# Designing a minibinder against a WYL domain-containing protein

The target is a WYL domain-containing protein from *Atlantibacter hermannii*.

Target sequence: MNESGTSPCLIWHAPLKSHVALPEFFSRLVQAISQKRQITVLVEGQRHEALEPYRLIHYVEEWYLVVCQSGKIRVFALTSIGAVTLDEVRFKRHEDISYLTAGEGFIAALPHFPLISDVINTFRY

Starting binder sequence: SLYQFFIDFMRLLEEFEDTEDPEEARELYREMRRLIRENLPPSSEDYAINMEIVEDNMEEFEANQ

Predicted complex (target, then binder):
């Protein structure tokens, strides 16, 4: 069921009452998604720049950040992100990417995706 | 809880982004501001950021009227 194409957040599974601590940069991610601003994230000491954040997804007790970078969909587990910087550069959402990343098949595959790798080539032809 | 705040807030943001009705937009705007005031400490960075999100969205909506 692929229907919520513009939602900044998708909750696929209610939390199991365990309290997942949200990172201090969570509001900054919501801001970037809402204002369509590029971000830089730090993961394992590496900077990933010019990311175009599309949505936050809570699925199976994990939060995922879905971005587009250079025409590729990338997924980060929030627990792997050490820092987030909001850039001044804005981006225009691609409707096809917005729709694809809200799809049931994409969301169900999140636990199996490489957290830093390009997913679009392996998902939806 | 902070988790529930973000879930509710982002749901309202989606509704705001989807609406073209000025009356509905104003209602959502007021609701989002109320949710921030009721759940976030006024001196916190979260408060400032989320209020900015709401104001930016309303400003954009009004500019497109």
């Amino acid at each position: 069921m692929n229907e919520s194409g513009t939602s900044p957040c998708l909750i696929w599974h209610a939390p199991l009452k365990s309290h997942v601590a949200l990172p201090e940069f969570f509001s900054r991610l919501v801001q970037a998604i809402s204002q369509k601003r590029q971000i830089t994230v730090l993961v394992e000491g590496q900077r990933h720049e010019a990311l175009e954040p599309y949505r936050l997804i809570h699925y199976v007790e994990e939060w995922y950040l879905v971005v587009c970078q250079s025409g590729k969909i990338r997924v980060f587990a929030l627990t792997s992100i050490g820092a987030v910087t909001l850039d001044e550069v804005r981006f225009k959402r691609h409707e096809d990417i917005s729709y694809l990343t809200a799809g049931e098949g994409f969301i169900a595959a999140l636990p199996h995706f490489p957290l830093i790798s390009d997913v679009i080539n392996t998902f939806r032809y | 809880s902070l988790y529930q705040f973000f879930i509710d807030f982002m749901r309202l943001l989606e509704e705001f982004e989807d609406t073209e009705d000025p009356e509905e937009a104003r209602e959502l705007y007021r609701e989002m501001r109320r949710l921030i005031r009721e759940n976030l400490p006024p001196s916190s960075e979260d408060y400032a950021i989320n209020m900015e999100i709401v104001e930016d969205n309303m400003e954009e909506f009004e500019a497109n009227q």

Every statement about binding here rests on predicted structures, and nothing has been measured.

## The helix 1 face

Variant 1 makes the change p.Glu14Tyr in binder helix 1, and predicted affinity falls sharply. Glu14 hydrogen-bonds to target Ser7 and rests against Ser7 and Pro8, whereas the tyrosine only leans on Ser7. Binder Glu17 also loses its salt bridge to target Arg93, and binder Ile7 leaves target Trp63. The starting sequence remains the working design.

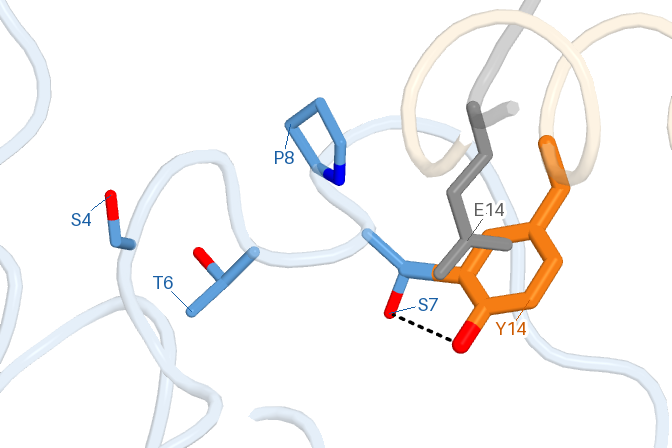
The p.Glu14Tyr change near target Ser7 and Pro8, with the old side chain gray, the new one orange and target residues blue. Only one of the repeated predictions is pictured each time, with dashes for its possible hydrogen bonds; the text counts only contacts that most of the models share.

Variant 2 combines p.Leu13Tyr with p.Glu14Tyr and comes out ahead in the prediction. Leu13 only grazes target Val30 and Ser34, but Tyr13 settles against Ser34. The binder shifts, and Tyr14 lies against target Arg55 and hydrogen-bonds to the backbone of Leu56, although binder Met10 and Ile7 give up target Cys9 and Ile11. Since Tyr14 alone fares badly, its value seems to depend on the pose reached with Tyr13. Both changes enter the working design.

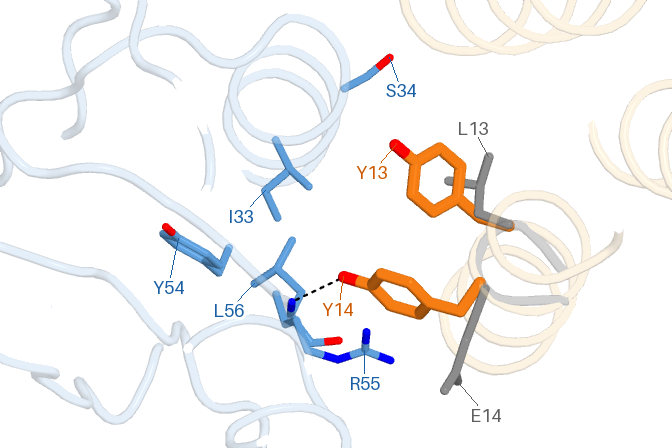
The p.Leu13Tyr and p.Glu14Tyr changes near target Ser34, Arg55 and Leu56, with the old binder overlaid on the new pose.

Variant 3, p.Ile7Tyr in the same helix, ranks far lower. Both side chains contact target His58 and Trp63, but with tyrosine the binder changes position. The long, rigid ring probably cannot fit where isoleucine does without displacing the helix, so Ile7 stays.

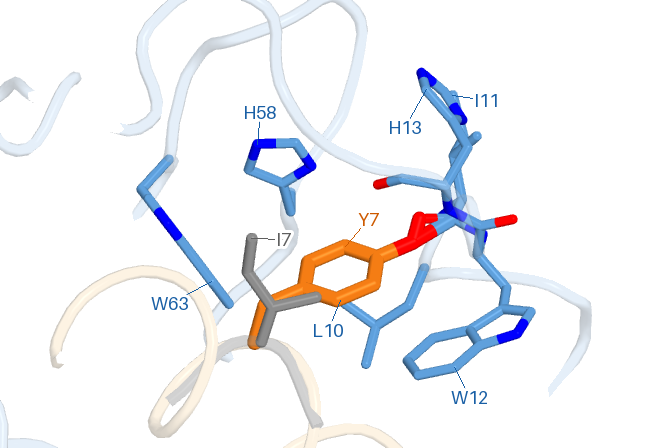
The p.Ile7Tyr change near target His58 and Trp63, with the old binder overlaid on the new pose.

## Helix 3 and the target helix

In variant 4, p.Asp46Thr is predicted to weaken binding greatly. Asp46, in binder helix 3, hydrogen-bonds to target Ser27; with threonine, the binder cannot be placed reliably. Threonine can form hydrogen bonds too, but it is uncharged and branches next to the backbone, which may suit this position less well.

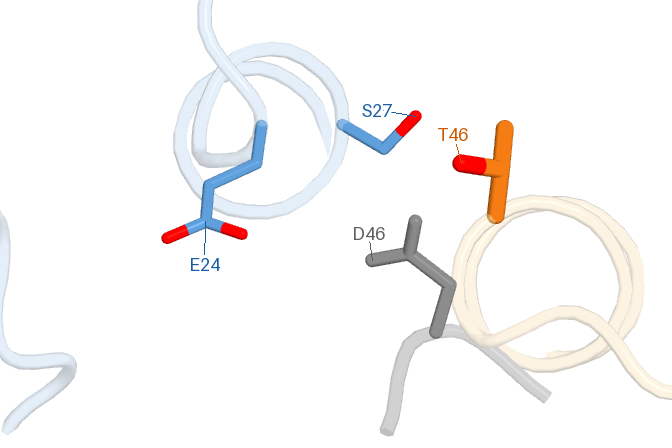
The p.Asp46Thr change beside target Glu24 and Ser27.

Variant 5 tries p.Asp46Pro, and predicted affinity again drops steeply. No trustworthy complex emerges. Proline has no side-chain group to bond with target Ser27, and it restricts the backbone, so either effect could contribute. The working design keeps Asp46.

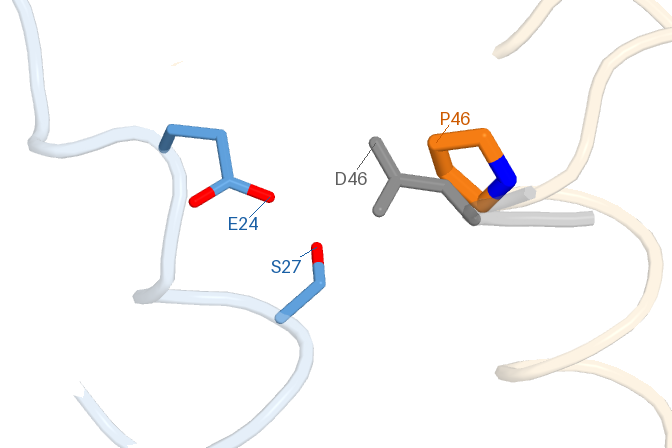
The p.Asp46Pro change beside target Glu24 and Ser27.

With p.Ile53Val, further along helix 3, variant 6 is predicted to strengthen binding. Ile53 sits against target Val30, Gln31 and Ser34. Valine keeps Val30 and Ser34, and its contact with Gln31, missing here, appears in later models. No new contact explains the gain, though a slightly smaller hydrophobic group may fit more comfortably between the helices. Val53 is carried forward.

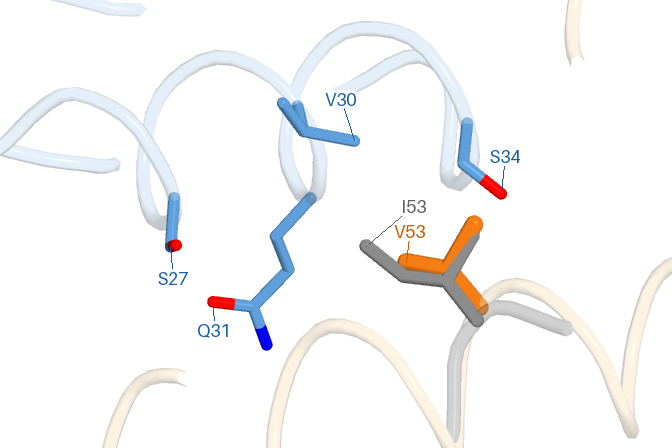
The p.Ile53Val change facing target Val30, Gln31 and Ser34.

## The ends of the contact surface

Variant 7 introduces p.Tyr3Asn near the start of helix 1, and predicted affinity increases. Tyr3 lies against target Leu22, His58 and Trp63 and hydrogen-bonds to His58. Asparagine exchanges all of this for a hydrogen bond to Trp63. A small polar group may suit this edge better than a bulky ring, even though it covers less surface. Asn3 joins the working design.

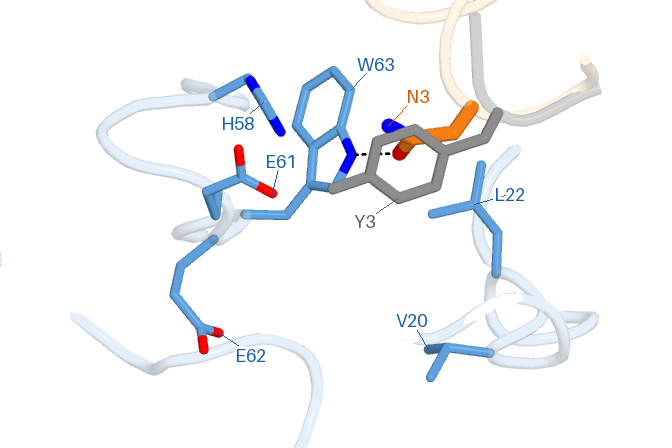
The p.Tyr3Asn change near target Leu22, His58 and Trp63.

Variant 8, p.Tyr13Gly, comes out behind in the prediction. The tyrosine's contact with target Ser34 disappears, glycine makes no lasting contact in its place, and binder Met10 loses target Leu56. Both the missing ring and glycine's tendency to loosen helices could matter. Tyr13 is retained.

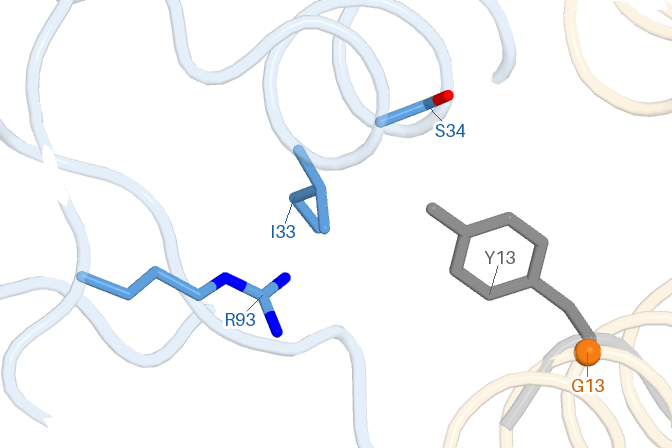
The p.Tyr13Gly change near target Ile33, Ser34 and Arg93.

Variant 9 pairs p.Asn3Leu with p.Tyr14Glu, both in helix 1, and ranks much lower. The binder's position becomes uncertain. Leucine cannot reproduce the hydrogen bond from Asn3 to target Trp63, and glutamate removes the ring that lies along target Arg55 and bonds to the Leu56 backbone. The two effects cannot be separated, and neither change is kept.

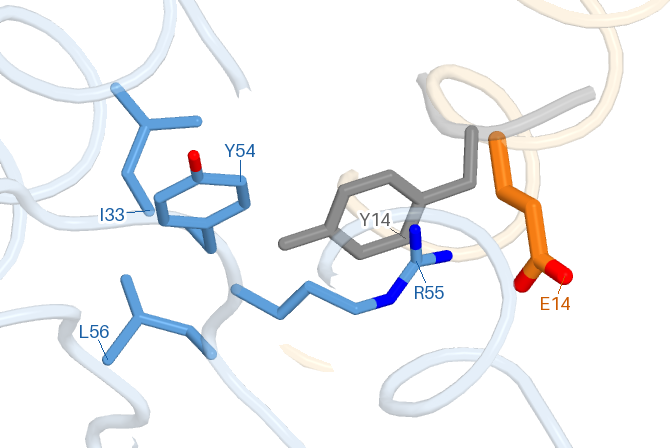
The p.Tyr14Glu change near target Arg55 and Leu56, with the variant overlaid on the earlier design's pose.

For variant 10, p.Asn57Tyr in helix 3, predicted affinity decreases greatly. Asn57 hydrogen-bonds to target Ser34, and the tyrosine version has no dependable docked position. A large ring may be hard to accommodate around Ser34, where binder Tyr13 and Val53 already gather. Asn57 stays.

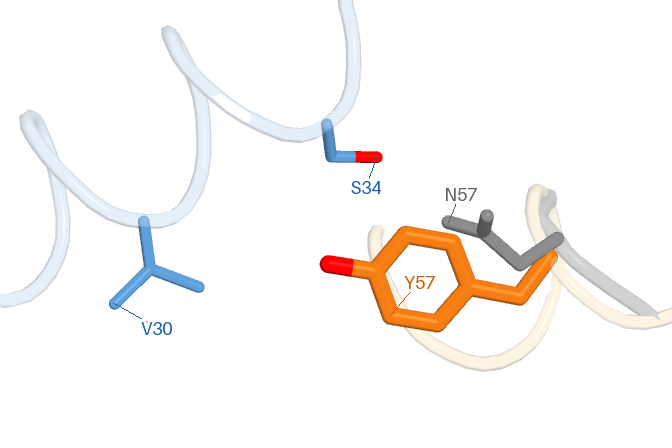
The p.Asn57Tyr change near target Val30 and Ser34, with the variant overlaid on the earlier design's pose.

## Around target Ser27, Val30 and Arg93

Variant 11 carries p.Asn50Leu in helix 3 and leaves predicted affinity essentially unchanged. Asparagine hydrogen-bonds to target Ser27, while leucine nestles against Ser27 and Val30. The added nonpolar contact plausibly offsets the lost bond. With no clear gain, the working design keeps Asn50.

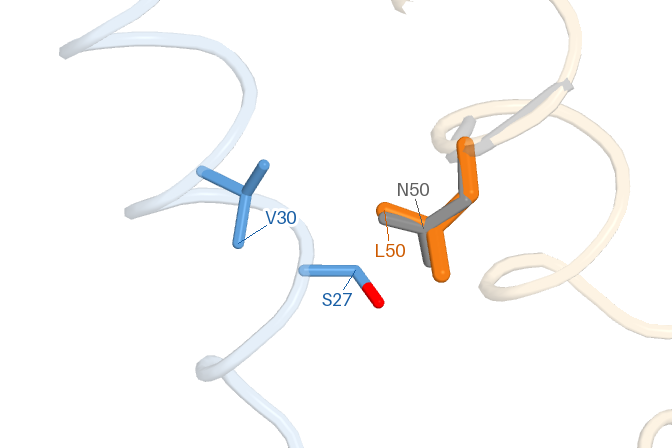
The p.Asn50Leu change beside target Ser27 and Val30.

One turn along, p.Val53Asn puts variant 12 far behind in the prediction. Asparagine hydrogen-bonds to target Ser34 and touches Gln35, but abandons valine's contacts with Val30 and Gln31. Binder Asn57 loses its own bond to Ser34, and binder Met10 loses target Leu56. The new bond appears to be poor compensation for the hydrophobic fit, and Val53 remains.

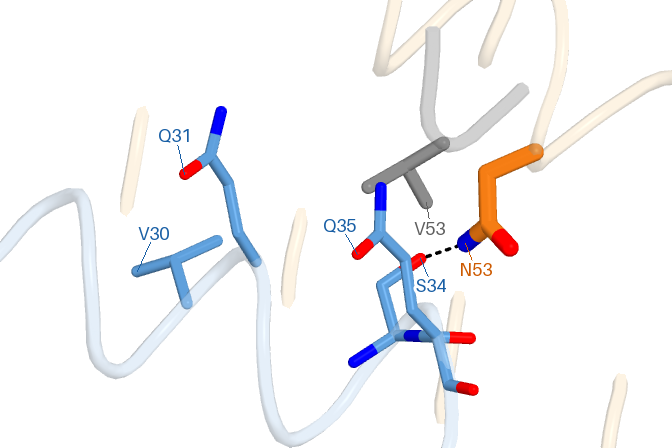
The p.Val53Asn change among target Val30, Gln31, Ser34 and Gln35.

Variant 13, p.Glu17Asp in helix 1, ranks about level with the working design. Both acids form a salt bridge with target Arg93, whose long, flexible side chain can presumably reach either. Glu17 is left in place.

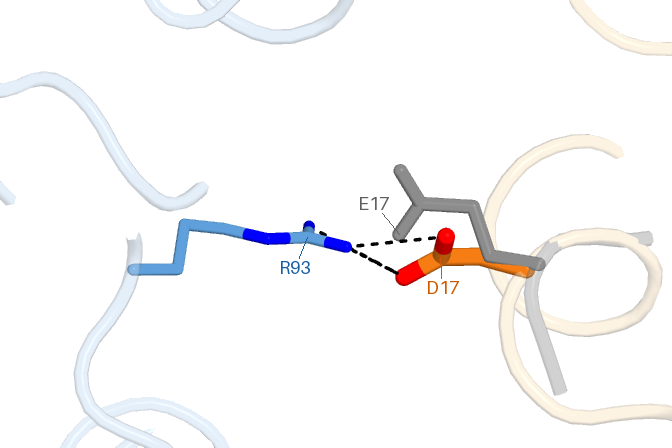
The p.Glu17Asp change opposite target Arg93.

## The hydrophobic center

Variant 14 places p.Met10Trp in the middle of helix 1 and is predicted to weaken binding severely. Methionine fits among target Val30, Leu56 and Trp63. Tryptophan keeps Val30 but otherwise meets target Pro8, Cys9 and Ile11 as the binder shifts. Binder Asn3 and Ile7 find new partners, yet Phe6 and Ile7 lose target Trp63, and Tyr13 loses target Ser34. The rigid indole seems too large for a space that flexible methionine fills, so Met10 stays.

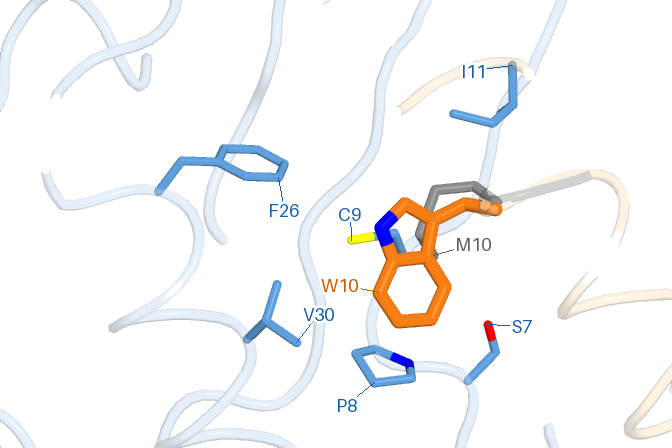
The p.Met10Trp change near target Pro8, Cys9, Ile11 and Val30, with the old binder overlaid on the new pose.

Variant 15 brings together p.Phe6Thr in helix 1 and p.Val53Thr in helix 3, and predicted affinity falls a long way. Phe6 normally sits among target Leu22, Phe26 and Trp63, and Val53 against target Val30, Gln31 and Ser34. With both replaced, the model finds no convincing complex. Each change makes a hydrophobic contact more polar, so either could be responsible. Both are dropped.

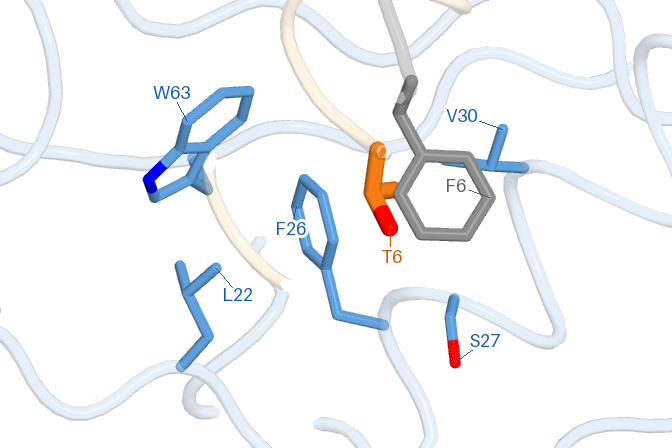
The p.Phe6Thr change near target Leu22, Phe26 and Trp63.

Variant 16, with p.Phe6Pro and p.Tyr14Glu, also ranks far lower. Its docking is unresolved. Helix 1 loses the ring facing target Leu22, Phe26 and Trp63 as well as the one facing Arg55, and proline may distort the helix itself. The cost cannot be assigned to one change, and the working design stands.

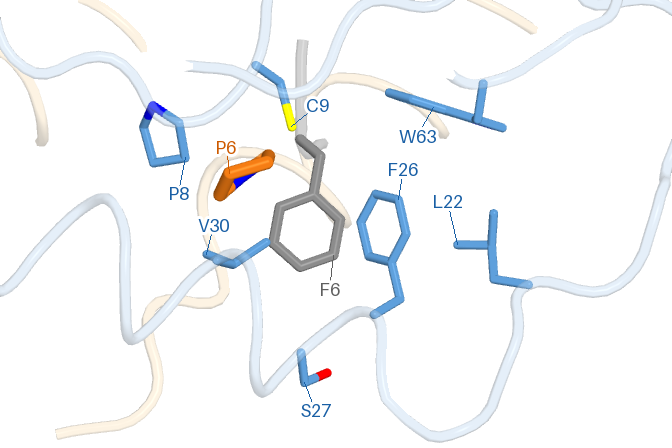
The p.Phe6Pro change near target Leu22, Phe26 and Trp63.

In variant 17, p.Phe6Tyr and p.Ile7Val together make little difference to predicted affinity. Tyr6 keeps the contacts with target Leu22, Phe26 and Trp63, and Val7 those with His58 and Trp63, as suits two conservative replacements. Binder Asp46 and Asn50 both lose their hydrogen bonds to target Ser27, so those bonds alone probably do not explain the sensitivity of position 46. The pair is not adopted.

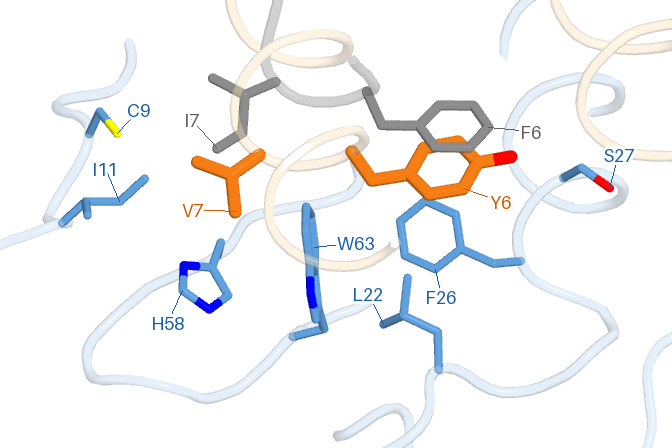
The p.Phe6Tyr and p.Ile7Val changes near target Leu22, Phe26, His58 and Trp63.

## The acidic positions and the middle of helix 3

Variant 18 combines p.Glu17Gln in helix 1 with p.Asp46Leu in helix 3 and comes out far behind in the prediction. No reliable arrangement is found. Glutamine lacks the charge for a salt bridge to target Arg93, and leucine cannot hydrogen-bond to target Ser27. Other replacements of Asp46 fare as badly on their own, so this says little about neutralizing Glu17. Both acids stay.

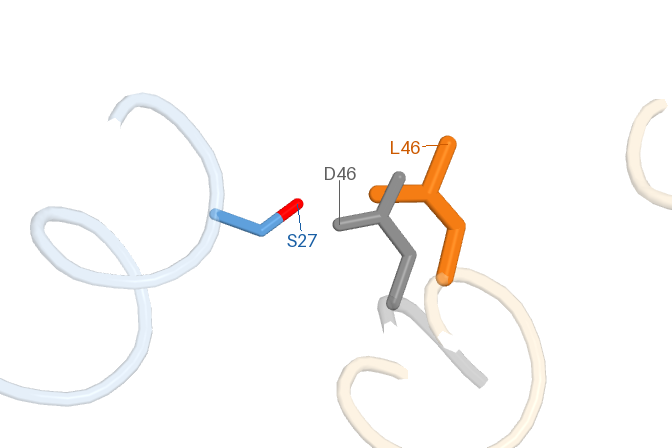
The p.Asp46Leu change beside target Ser27.

With p.Val53Ala in variant 19, predicted affinity decreases steeply. Where valine rests on target Val30, Gln31 and Ser34, alanine only brushes Ser34 and Gln35. The binder shifts, and its Asn57 loses the hydrogen bond to Ser34. A methyl group is apparently too small to hold helix 3 in place, so Val53 is kept.

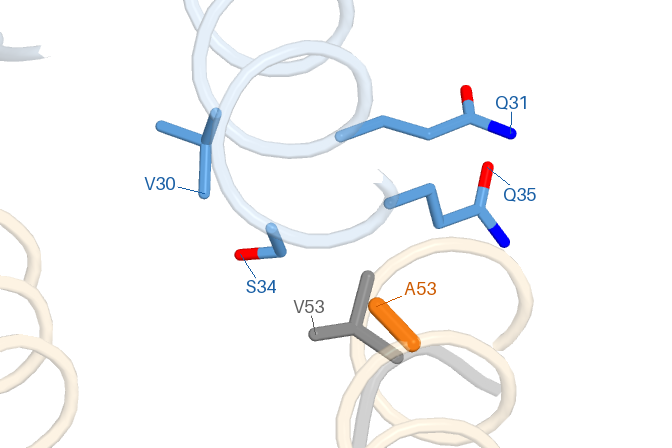
The p.Val53Ala change among target Val30, Gln31, Ser34 and Gln35.

## The complete interface

The best design is variant 7, which carries p.Tyr3Asn, p.Leu13Tyr, p.Glu14Tyr and p.Ile53Val. It ranks far higher than the starting binder, and its interface is predicted with confidence.

Final binder sequence: SLNQFFIDFMRLYYEFEDTEDPEEARELYREMRRLIRENLPPSSEDYAINMEVVEDNMEEFEANQ

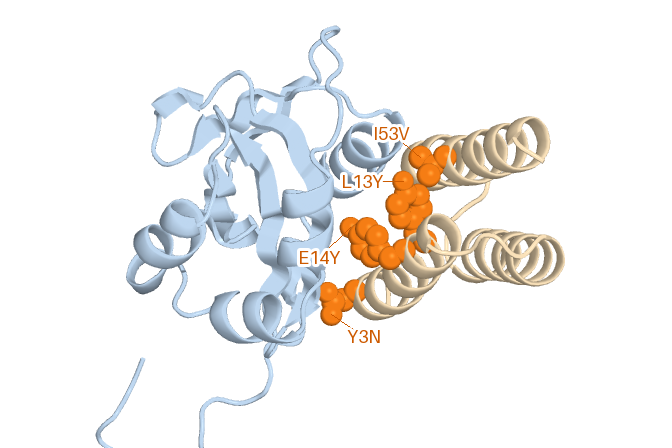
The whole final complex, with the target pale blue, the binder pale orange and side chains that differ from the start shown as orange spheres.

## What the target wants from a binder

The predictions favor a closely fitted hydrophobic face on binder helix 1. It has an aromatic ring at position 6 against target Leu22, Phe26 and Trp63, a branched aliphatic residue at 7 against target His58 and Trp63, and methionine at 10 among target Val30, Leu56 and Trp63. Tyrosines at 13 and 14 are favored as a pair, reaching target Ser34 and the strand bearing Arg55 and Leu56. At the edges, asparagine is preferred to tyrosine at 3, and either acid at 17 pairs with target Arg93.

On binder helix 3, the predictions favor valine at 53 against target Val30 and Ser34, with isoleucine second. They also favor keeping Asp46 by target Ser27 and Asn57 by target Ser34, while position 50 accepts asparagine or leucine.

The changes to avoid, by the same predictions, are large rings at binder positions 7, 10 and 57, alanine or asparagine at 53, glycine at 13, Tyr14 without Tyr13, and the tested replacements of Asp46. Across this surface, a side chain that fits and leaves its neighbors' contacts intact tends to rank higher than one that simply adds bulk.